# Substitutions in a minibinder against a bacterial ATPase domain

The target is a histidine kinase/HSP90-like ATPase domain-containing protein from Pseudomonadota.

Target sequence: MAPKASLSLLFKAVIEEVRDTFPLFKDIDGDNQFDFELFGGAYHVIYDALYVIIYNAAKHGKPTSHLEKFYTIDPSNYKIIVSVSSDIKDSDNEDYINSRLQVDQEMDIDNAQLSEDRSGIKKLYHLMKYDNNFVIEKIECSNRKVNIIFSYKVLHNV

Starting binder: MKEAVKRAKKLYEKIKAAGGKATEEDMKELKEIISILENADDKDSQDYEEVRQTLFKIINLLEKAQ

Predicted structure:
């Protein structure tokens, strides 16, 4: 049987797609402790979220750094939790980036269409409108890194 | 934690044999095993990781069957 779609394969697929535009973009390989299959809407929403996050890291982040990734489960809440971290450029102002990230969290969807030069962060909030299982848990800049954590609820009918 | 591994694997095999359909009793067992995992003293042990991965497999089976 062909391999099923899984979170690790999804990361690889998204990173390969982003590397078509940013050939020198890198991630830390082999830091995944486990894997699990994604089905239907979960696959598509998580793919779209990862693409936005990883593309943003490649476009705006430090060219010589590596993307750090981690994922696990929150068993109490039946959530897949995904964390992605990337370095900001040496010339970037951390406080300015953090303030811009906080403004984007206020769900200004109309400005997303008008602000094409912004990162895809507003698109992440758009995904939350279309799938209640997808939640942005954290977007912040600290320690010279942009840190994004999202969750996806599985078994929502239990 | 060794008992939690046995319980998780037994639950996994039961739900797998049922085509991903869990009874009310199966869901209670799942929640109990999750509680054991959350309250574990050593979250770096091999047994902890075995329970956690087995819980992922159970959750995947349940999600697939929905």
């Amino acid at each position: 049987m062909a391999p099923k779609a899984s979170l690790s394969l999804l990361f690889k697929a998204v990173i390969e797609e982003v590397r078509d535009t940013f050939p020198l973009f890198k991630d830390i390989d082999g830091d995944n402790q486990f894997d699990f299959e994604l089905f239907g809407g979960a696959y598509h929403v998580i793919y779209d979220a990862l693409y936005v996050i990883i593309y943003n890291a490649a476009k705006h982040g430090k060219p010589t750094s590596h993307l750090e990734k981690f994922y696990t489960i929150d068993p109490s809440n039946y959530k897949i939790i995904v964390s992605v971290s990337s370095d900001i450029k040496d010339s970037d102002n951390e406080d300015y980036i953090n303030s811009r990230l906080q403004v984007d969290q206020e769900m200004d969807i109309d400005n997303a269409q008008l602000s094409e030069d912004r990162s895809g962060i507003k698109k992440l909030y758009h995904l939350m409108k279309y799938d209640n299982n997808f939640v942005i848990e954290k977007i912040e800049c600290s320690n010279r890194k942009v840190n994004i954590i999202f969750s996806y609820k599985v078994l929502h009918n239990v | 934690m060794k008992e939690a591994v046995k319980r998780a694997k037994k639950l996994y095999e039961k739900i797998k044999a049922a085509g991903g359909k869990a009874t009310e009793e199966d869901m209670k067992e799942l929640k109990e095993i999750i509680s054991i995992l959350e309250n574990a003293d050593d979250k770096d042990s091999q047994d902890y990781e075995e329970v956690r991965q087995t819980l992922f497999k159970i959750i995947n089976l349940l999600e697939k069957a929905q």

Every structure and binding outcome here comes from computational prediction, not measurement.

## Helix 2 and the middle of helix 3

Q: Step 1 makes K31W and E38T in the binder's helix 2. K31 grazes target Y78, and E38 hydrogen-bonds to target S76. What happens?

A: The pair is predicted to weaken binding, so the start remains the working design. The variant has no reliable placement on the target, leaving its contacts unknown. Tryptophan's bulk or threonine's poor fit to a helix could be responsible.

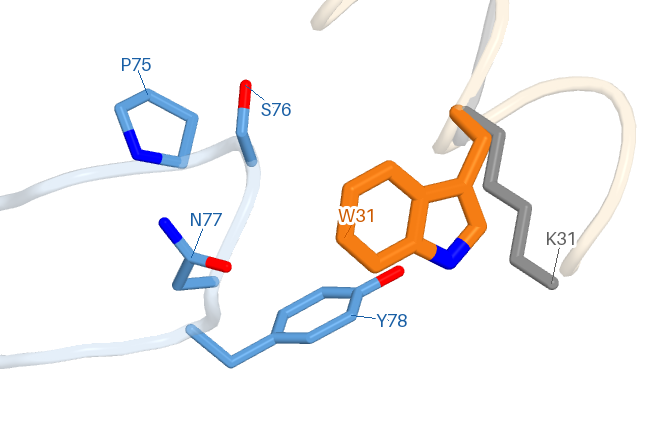
K31W overlaid on the earlier pose near target S76 and Y78, with the old side chain gray, the new one orange and target residues blue. In every panel, a dashed line is a polar contact in that particular model; some don't hold up in repeat predictions, and the text doesn't count them.

Q: Binder L30 brushes target Y78, while F56 in helix 3 rests against target F34, F36, T72 and I73. How do L30Q and F56R fare in step 2?

A: Predicted binding weakens, and both are dropped. No dependable pose emerges. Arginine may put a charge into a largely nonpolar patch, though L30Q could also contribute.

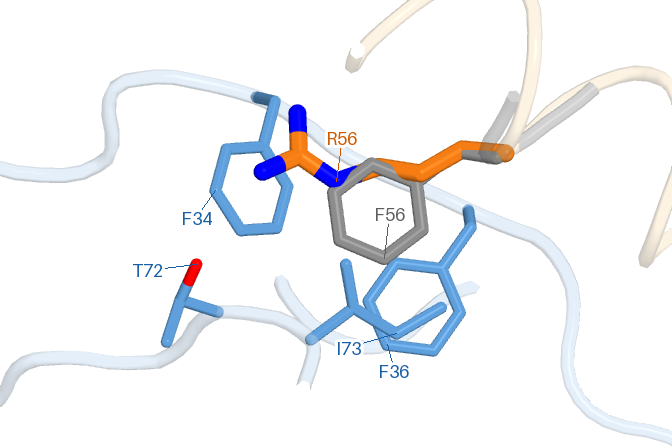
F56R overlaid on the earlier pose beside target F34, F36, T72 and I73.

Q: Step 3 tries K64R and Q66E. Binder K64 touches target F39 and lies near the like-charged target K4, while Q66, just past helix 3, touches target L155. Does binding change?

A: It is predicted to stay about the same, and neither is kept. R64 retains F39 and forms a salt bridge with target E37, but E66 has no lasting contact. Gain and loss may cancel, or both may be minor.

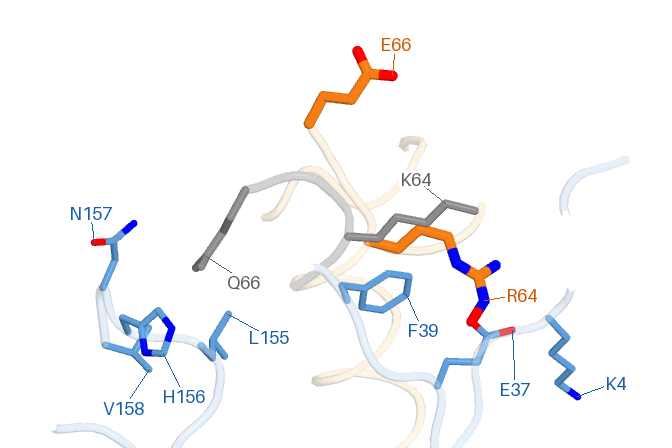
K64R and Q66E with target K4, E37, F39 and L155.

Q: Binder I34 sits against target P75, S76 and Y78, and F56 against the patch around target F34 and I73. What comes of I34Y with F56V in step 4?

A: They are predicted to weaken binding and are discarded. The pose is uncertain. Tyrosine may be too large at 34, and valine, which branches close to the backbone, may suit helix 3 poorly.

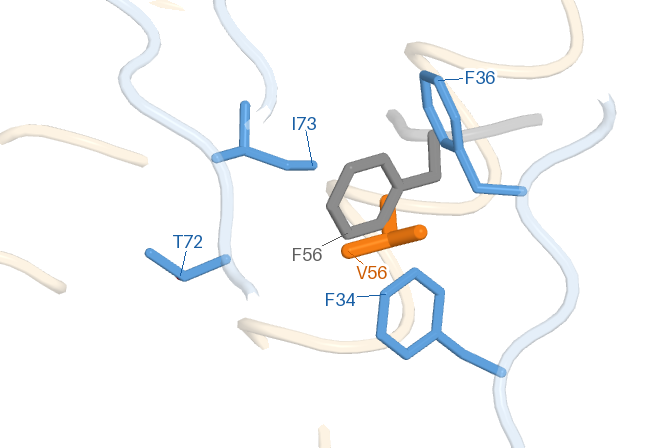
F56V with target F34, F36, T72 and I73.

Q: Step 5 makes I34V and E38K, changing the binder's contact with target P75, S76 and Y78 and its hydrogen bond to S76. What is the effect?

A: Predicted binding holds level, and the working design stands. V34 keeps S76 and Y78, while binder R52 picks up P75. K38 touches S76 without a hydrogen bond, which suggests that this bond is dispensable.

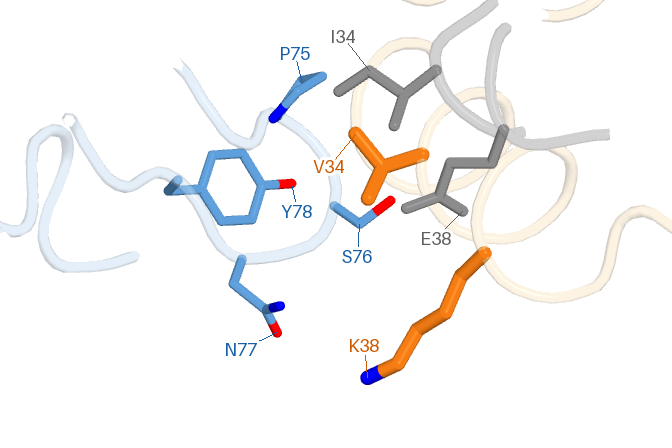
I34V and E38K beside target P75, S76 and Y78.

Q: In step 6, L37D replaces a binder leucine that skims target P75, and F56L replaces the ring lying against target F34, F36, T72 and I73. What follows?

A: Little change in binding is predicted, and neither carries forward. D37 still skims P75. L56 keeps F34, F36 and I73, although binder R52 loses its hydrogen bond to T72. Position 56 apparently does not require an aromatic ring.

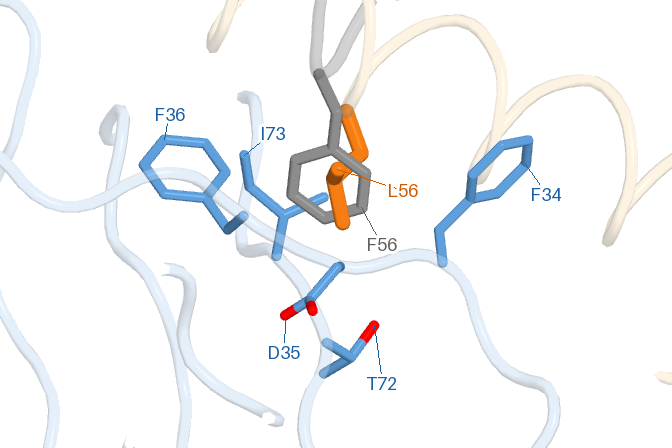
F56L with target F34, F36, T72 and I73.

Q: Step 7 pairs I34Y, at the contact with target P75, S76 and Y78, with N60T. Binder N60 touches target F36 and E37 and hydrogen-bonds to the E37 backbone. How does the pair do?

A: Weaker binding is predicted, so it is set aside. No trustworthy pose is found. Threonine may be too short to reach that backbone, but I34Y is also present in step 4 and could account for both losses.

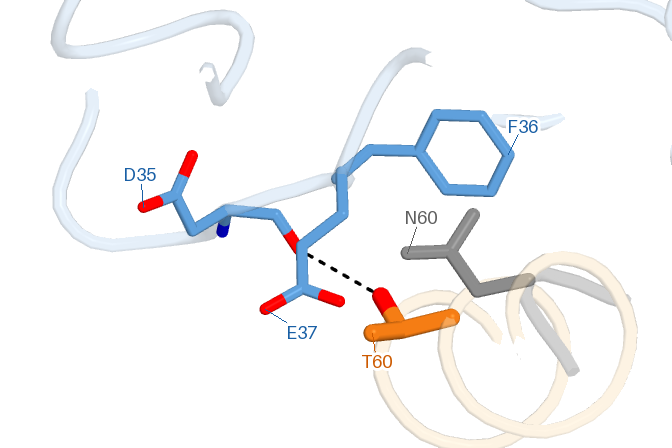
N60T beside target D35, F36 and E37.

Q: Step 8 combines E38A, at the hydrogen bond to target S76, with F56T, at the patch around target F34 and I73. What is the result?

A: These substitutions are predicted to weaken binding and are not adopted. The binder cannot be placed with confidence. Since step 5 tolerates losing the S76 bond, suspicion falls on threonine, which branches like valine.

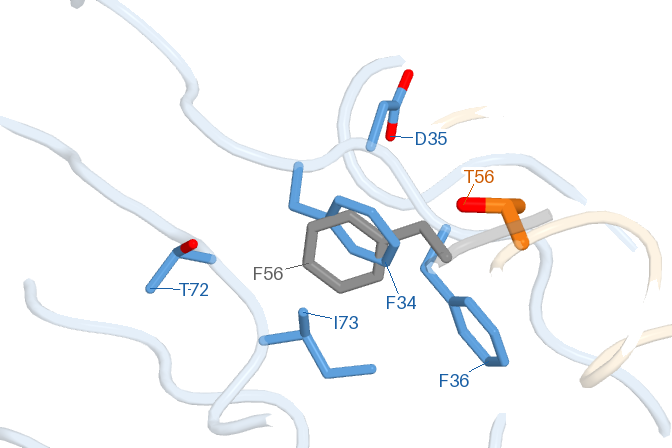
F56T with target F34, F36, T72 and I73.

## The C-terminal end of helix 3

Q: Step 9 makes N60Q and E63Y. Binder N60 bonds to the target E37 backbone, while E63 touches target F39 and V154 and bonds to the L155 backbone. What happens?

A: The pair is predicted to strengthen binding greatly and enters the working design. Q60 preserves the contacts of N60. Y63 lies against target F36, L38, F39 and V154 and hydrogen-bonds to the F39 backbone. Binder K31 and Q66 gain bonds to the backbones of target V158 and V154, respectively. An aromatic ring probably suits this nonpolar hollow better than a carboxylate, although neither substitution is tested alone.

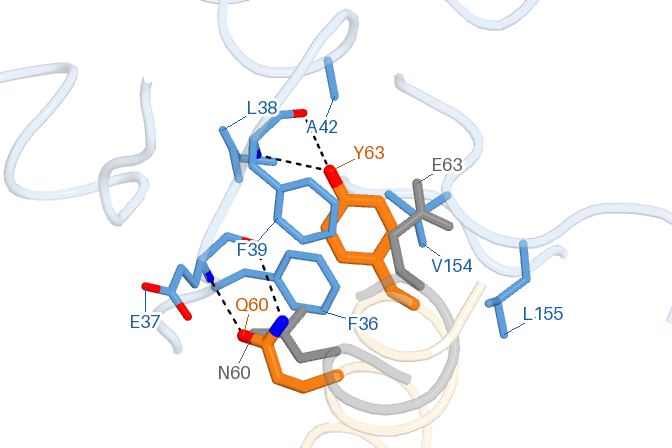
E63Y and N60Q among target F36, E37, L38, F39 and V154.

Q: Binder R52 hydrogen-bonds to target T72, and Q66 touches target L155 and bonds to the V154 backbone. What do R52S and Q66R do in step 10?

A: They are predicted to weaken binding, and both are dropped. S52 makes no stable contact, and R66 only grazes L155 and V158. Serine probably lacks arginine's reach, though the lost bond at 66 may matter too.

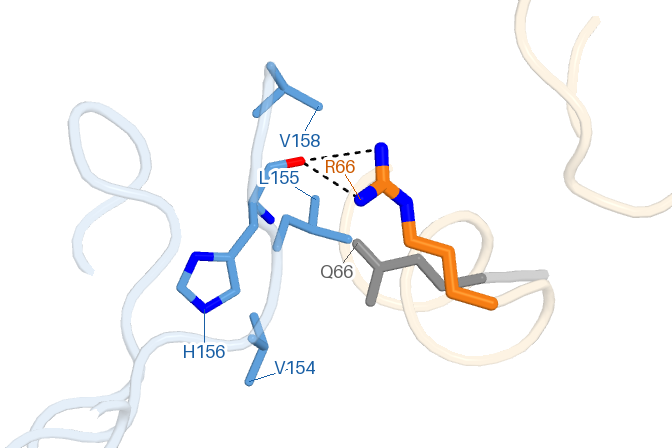
Q66R beside target V154, L155, H156 and V158.

Q: Step 11 tries I34V, against target P75, S76 and Y78, with Y63H, against target F36, L38, F39 and V154. How does it compare?

A: Predicted binding is about equal, so I34 and Y63 stay. V34 keeps only S76, while binder L30 takes up Y78. H63 loses L38 but bonds to the F39 and V154 backbones, and binder K64 loses a salt bridge to target E37. Another ring capable of hydrogen bonding seems adequate at 63.

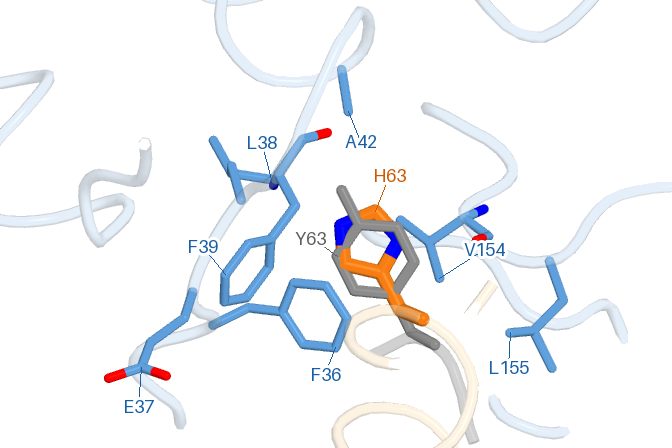
Y63H among target F36, L38, F39 and V154.

## The central contact and its flanks

Q: In the working design, K31 bonds to the target V158 backbone, and F56 touches target F34 and I73. What do K31R and F56S bring in step 12?

A: They are predicted to strengthen binding, and both carry forward. R31 only brushes target Y78 and V158, while S56 keeps F34 and I73. Binder R52 gains a bond to the I73 backbone, and E38 settles against target S76, though K64 loses its salt bridge. The contacts do not clearly explain the gain. With Q60 and Y63 in place, a small, unbranched residue may let the helix sit more snugly.

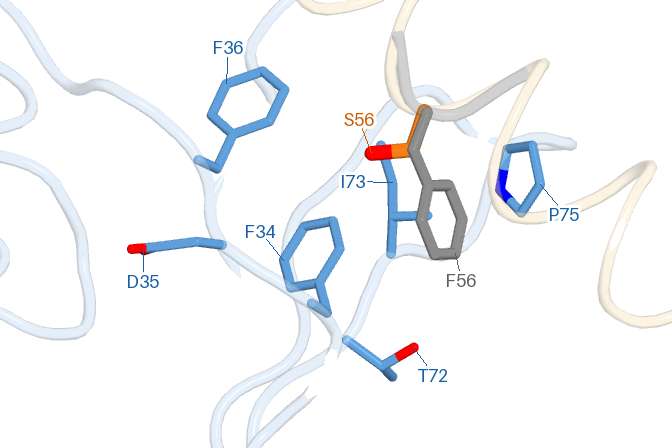
F56S with target F34, F36, I73 and P75.

Q: Step 13 makes I34V and L55V. Binder I34 now touches target S76 and Y78, and L55 rests on target P75. What is the outcome?

A: Binding is predicted to weaken, leaving the working design unchanged. V34 trades Y78 for P75, V55 hardly reaches P75, and binder R52 loses its bond to the target I73 backbone. Shortening both side chains may loosen the fit around this loop.

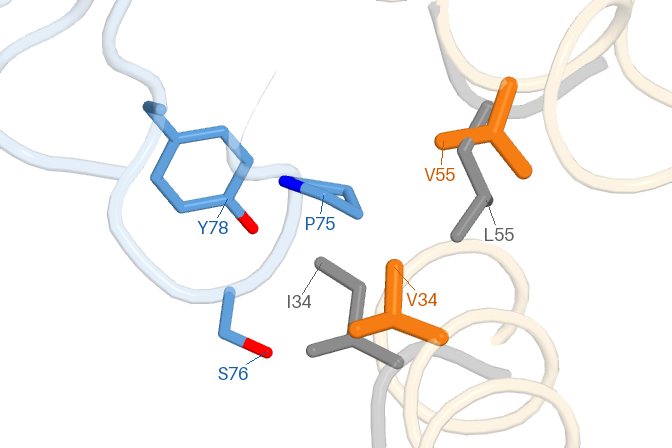
I34V and L55V beside target P75, S76 and Y78.

Q: Step 14 combines L55V, at target P75, with Q66N, at target L155. What changes?

A: Predicted binding scarcely moves, and neither is retained. V55 grazes P75, and N66 grazes target V154 and L155. Because I34V and L55V are each tolerated in other pairings, the loss in step 13 may come from their combination.

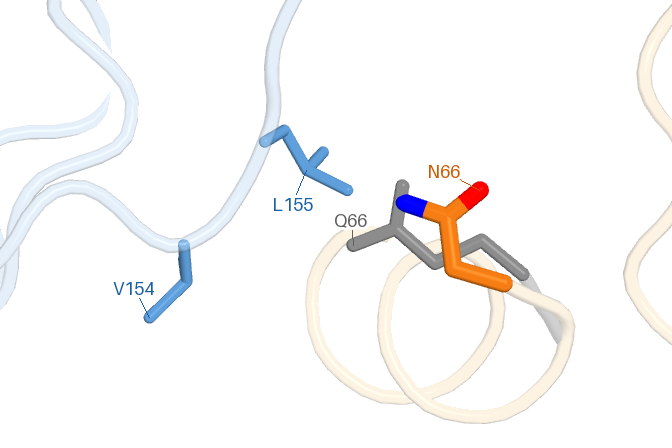
Q66N beside target V154 and L155.

Q: Binder I59 nestles among target F36, I73, P75, Y78 and L155, and Q60 bonds to the target E37 backbone. How do I59R and Q60L fare in step 15?

A: They are predicted to weaken binding sharply and are discarded. No credible pose remains. Arginine would bury a charge among nonpolar groups, and leucine's side chain cannot hydrogen-bond, so either could be the cause.

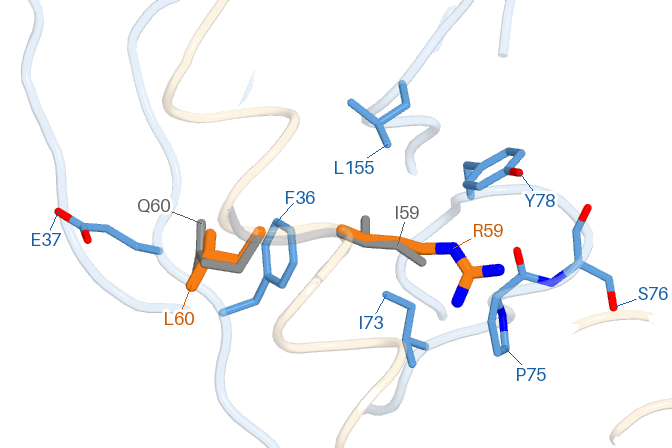
I59R and Q60L overlaid on the earlier pose near target F36, E37, I73, Y78 and L155.

Q: Step 16 makes Q53N and L62Y. Binder Q53 just reaches target Q33, and L62 leans on target L155. What follows?

A: A large drop in binding is predicted, so neither is kept. N53 grazes target F34, and Y62 still touches L155. Binder I59 loses target I73, while K57, Y63 and K64 gain contacts. These changes hardly explain the size of the drop, though tyrosine's bulk may shift the helix.

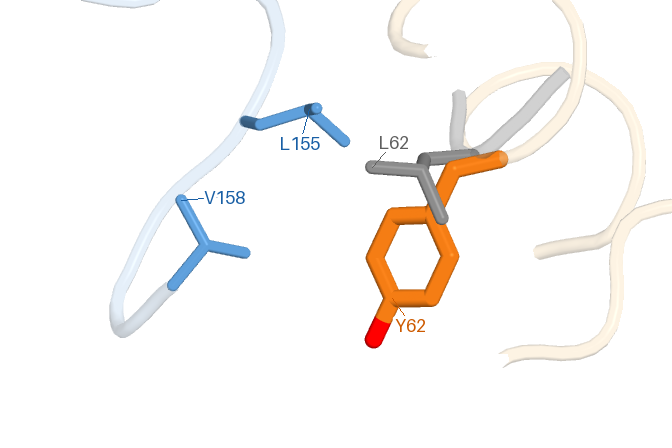
L62Y beside target L155 and V158.

## Helix 2 and the target's P75–S76 loop

Q: Binder I34 touches target S76 and Y78, and L37 skims target P75. What do I34L and L37Y do in step 17?

A: Together they are predicted to strengthen binding, and they join the working design. L34 contacts P75 and Y78, and Y37 rests against P75. Binder R52 and Q53 gain hydrogen bonds to target Q33, and K57 meets target F34, although I59 loses target I73. Aromatic rings often pair well with proline, so better coverage of P75 is a plausible reason.

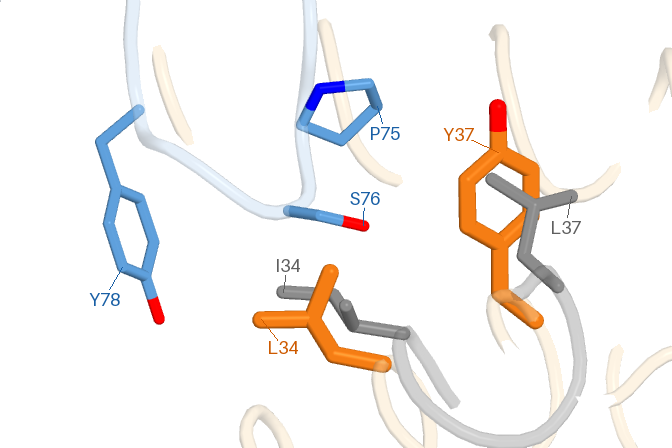
I34L and L37Y beside target P75, S76 and Y78.

Q: Step 18 tries D26E, at a binder position without regular target contact, and E38A, at the hydrogen bond to target S76. What happens?

A: Binding is predicted to be essentially unchanged, and neither is adopted. E26 still makes no regular contact, and A38 only brushes S76. As in step 5, that hydrogen bond appears optional.

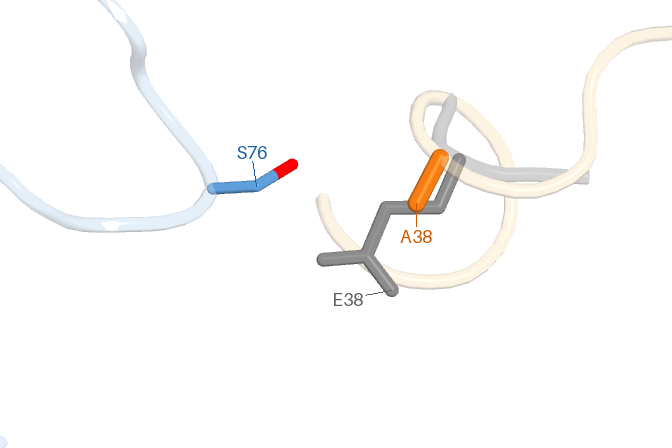
E38A beside target S76.

## What the target wants

The best design comes from step 17. It carries K31R, I34L, L37Y, F56S, N60Q and E63Y, has a confidently modelled interface, and is predicted to bind far more strongly than the start.

Final binder: MKEAVKRAKKLYEKIKAAGGKATEEDMKELREILSIYENADDKDSQDYEEVRQTLSKIIQLLYKAQ

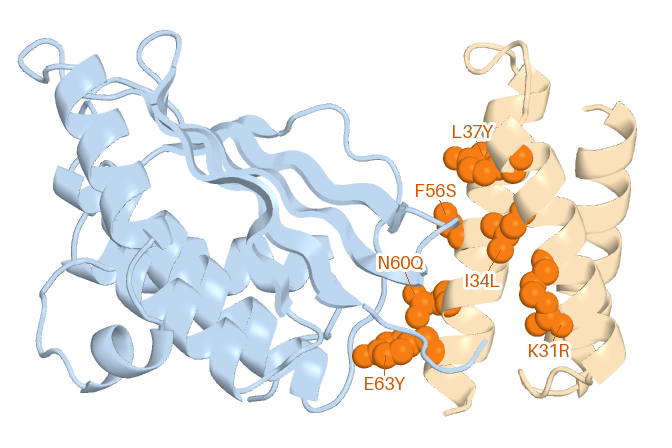
The final complex, with the target pale blue, the binder pale orange and side chains that differ from the start as orange spheres.

The predictions favor an interface built on helix 3, though every substitution is tested in a pair and individual roles are inferred. Binder position 63 suits a hydrogen-bonding ring, tyrosine or histidine, against target F36, F39 and V154. Position 60 suits an amide that reaches the target E37 backbone. Nonpolar I59 and L62 cover target L155, and long, polar R52 reaches target Q33, T72 and I73. Position 56 needs no ring, and serine serves alongside R31, Q60 and Y63.

On helix 2, the predictions favor leucine at 34 with tyrosine at 37, covering target P75 and Y78 with help from L55 in helix 3. Binder positions 26, 38 and 64 appear tolerant.

The substitutions to avoid most are I59R with Q60L, and Q53N with L62Y. Predicted binding also falls in variants with tryptophan at 31, tyrosine at 34, serine at 52, threonine at 60, or arginine, valine or threonine at 56, and when both 34 and 55 shrink to valine.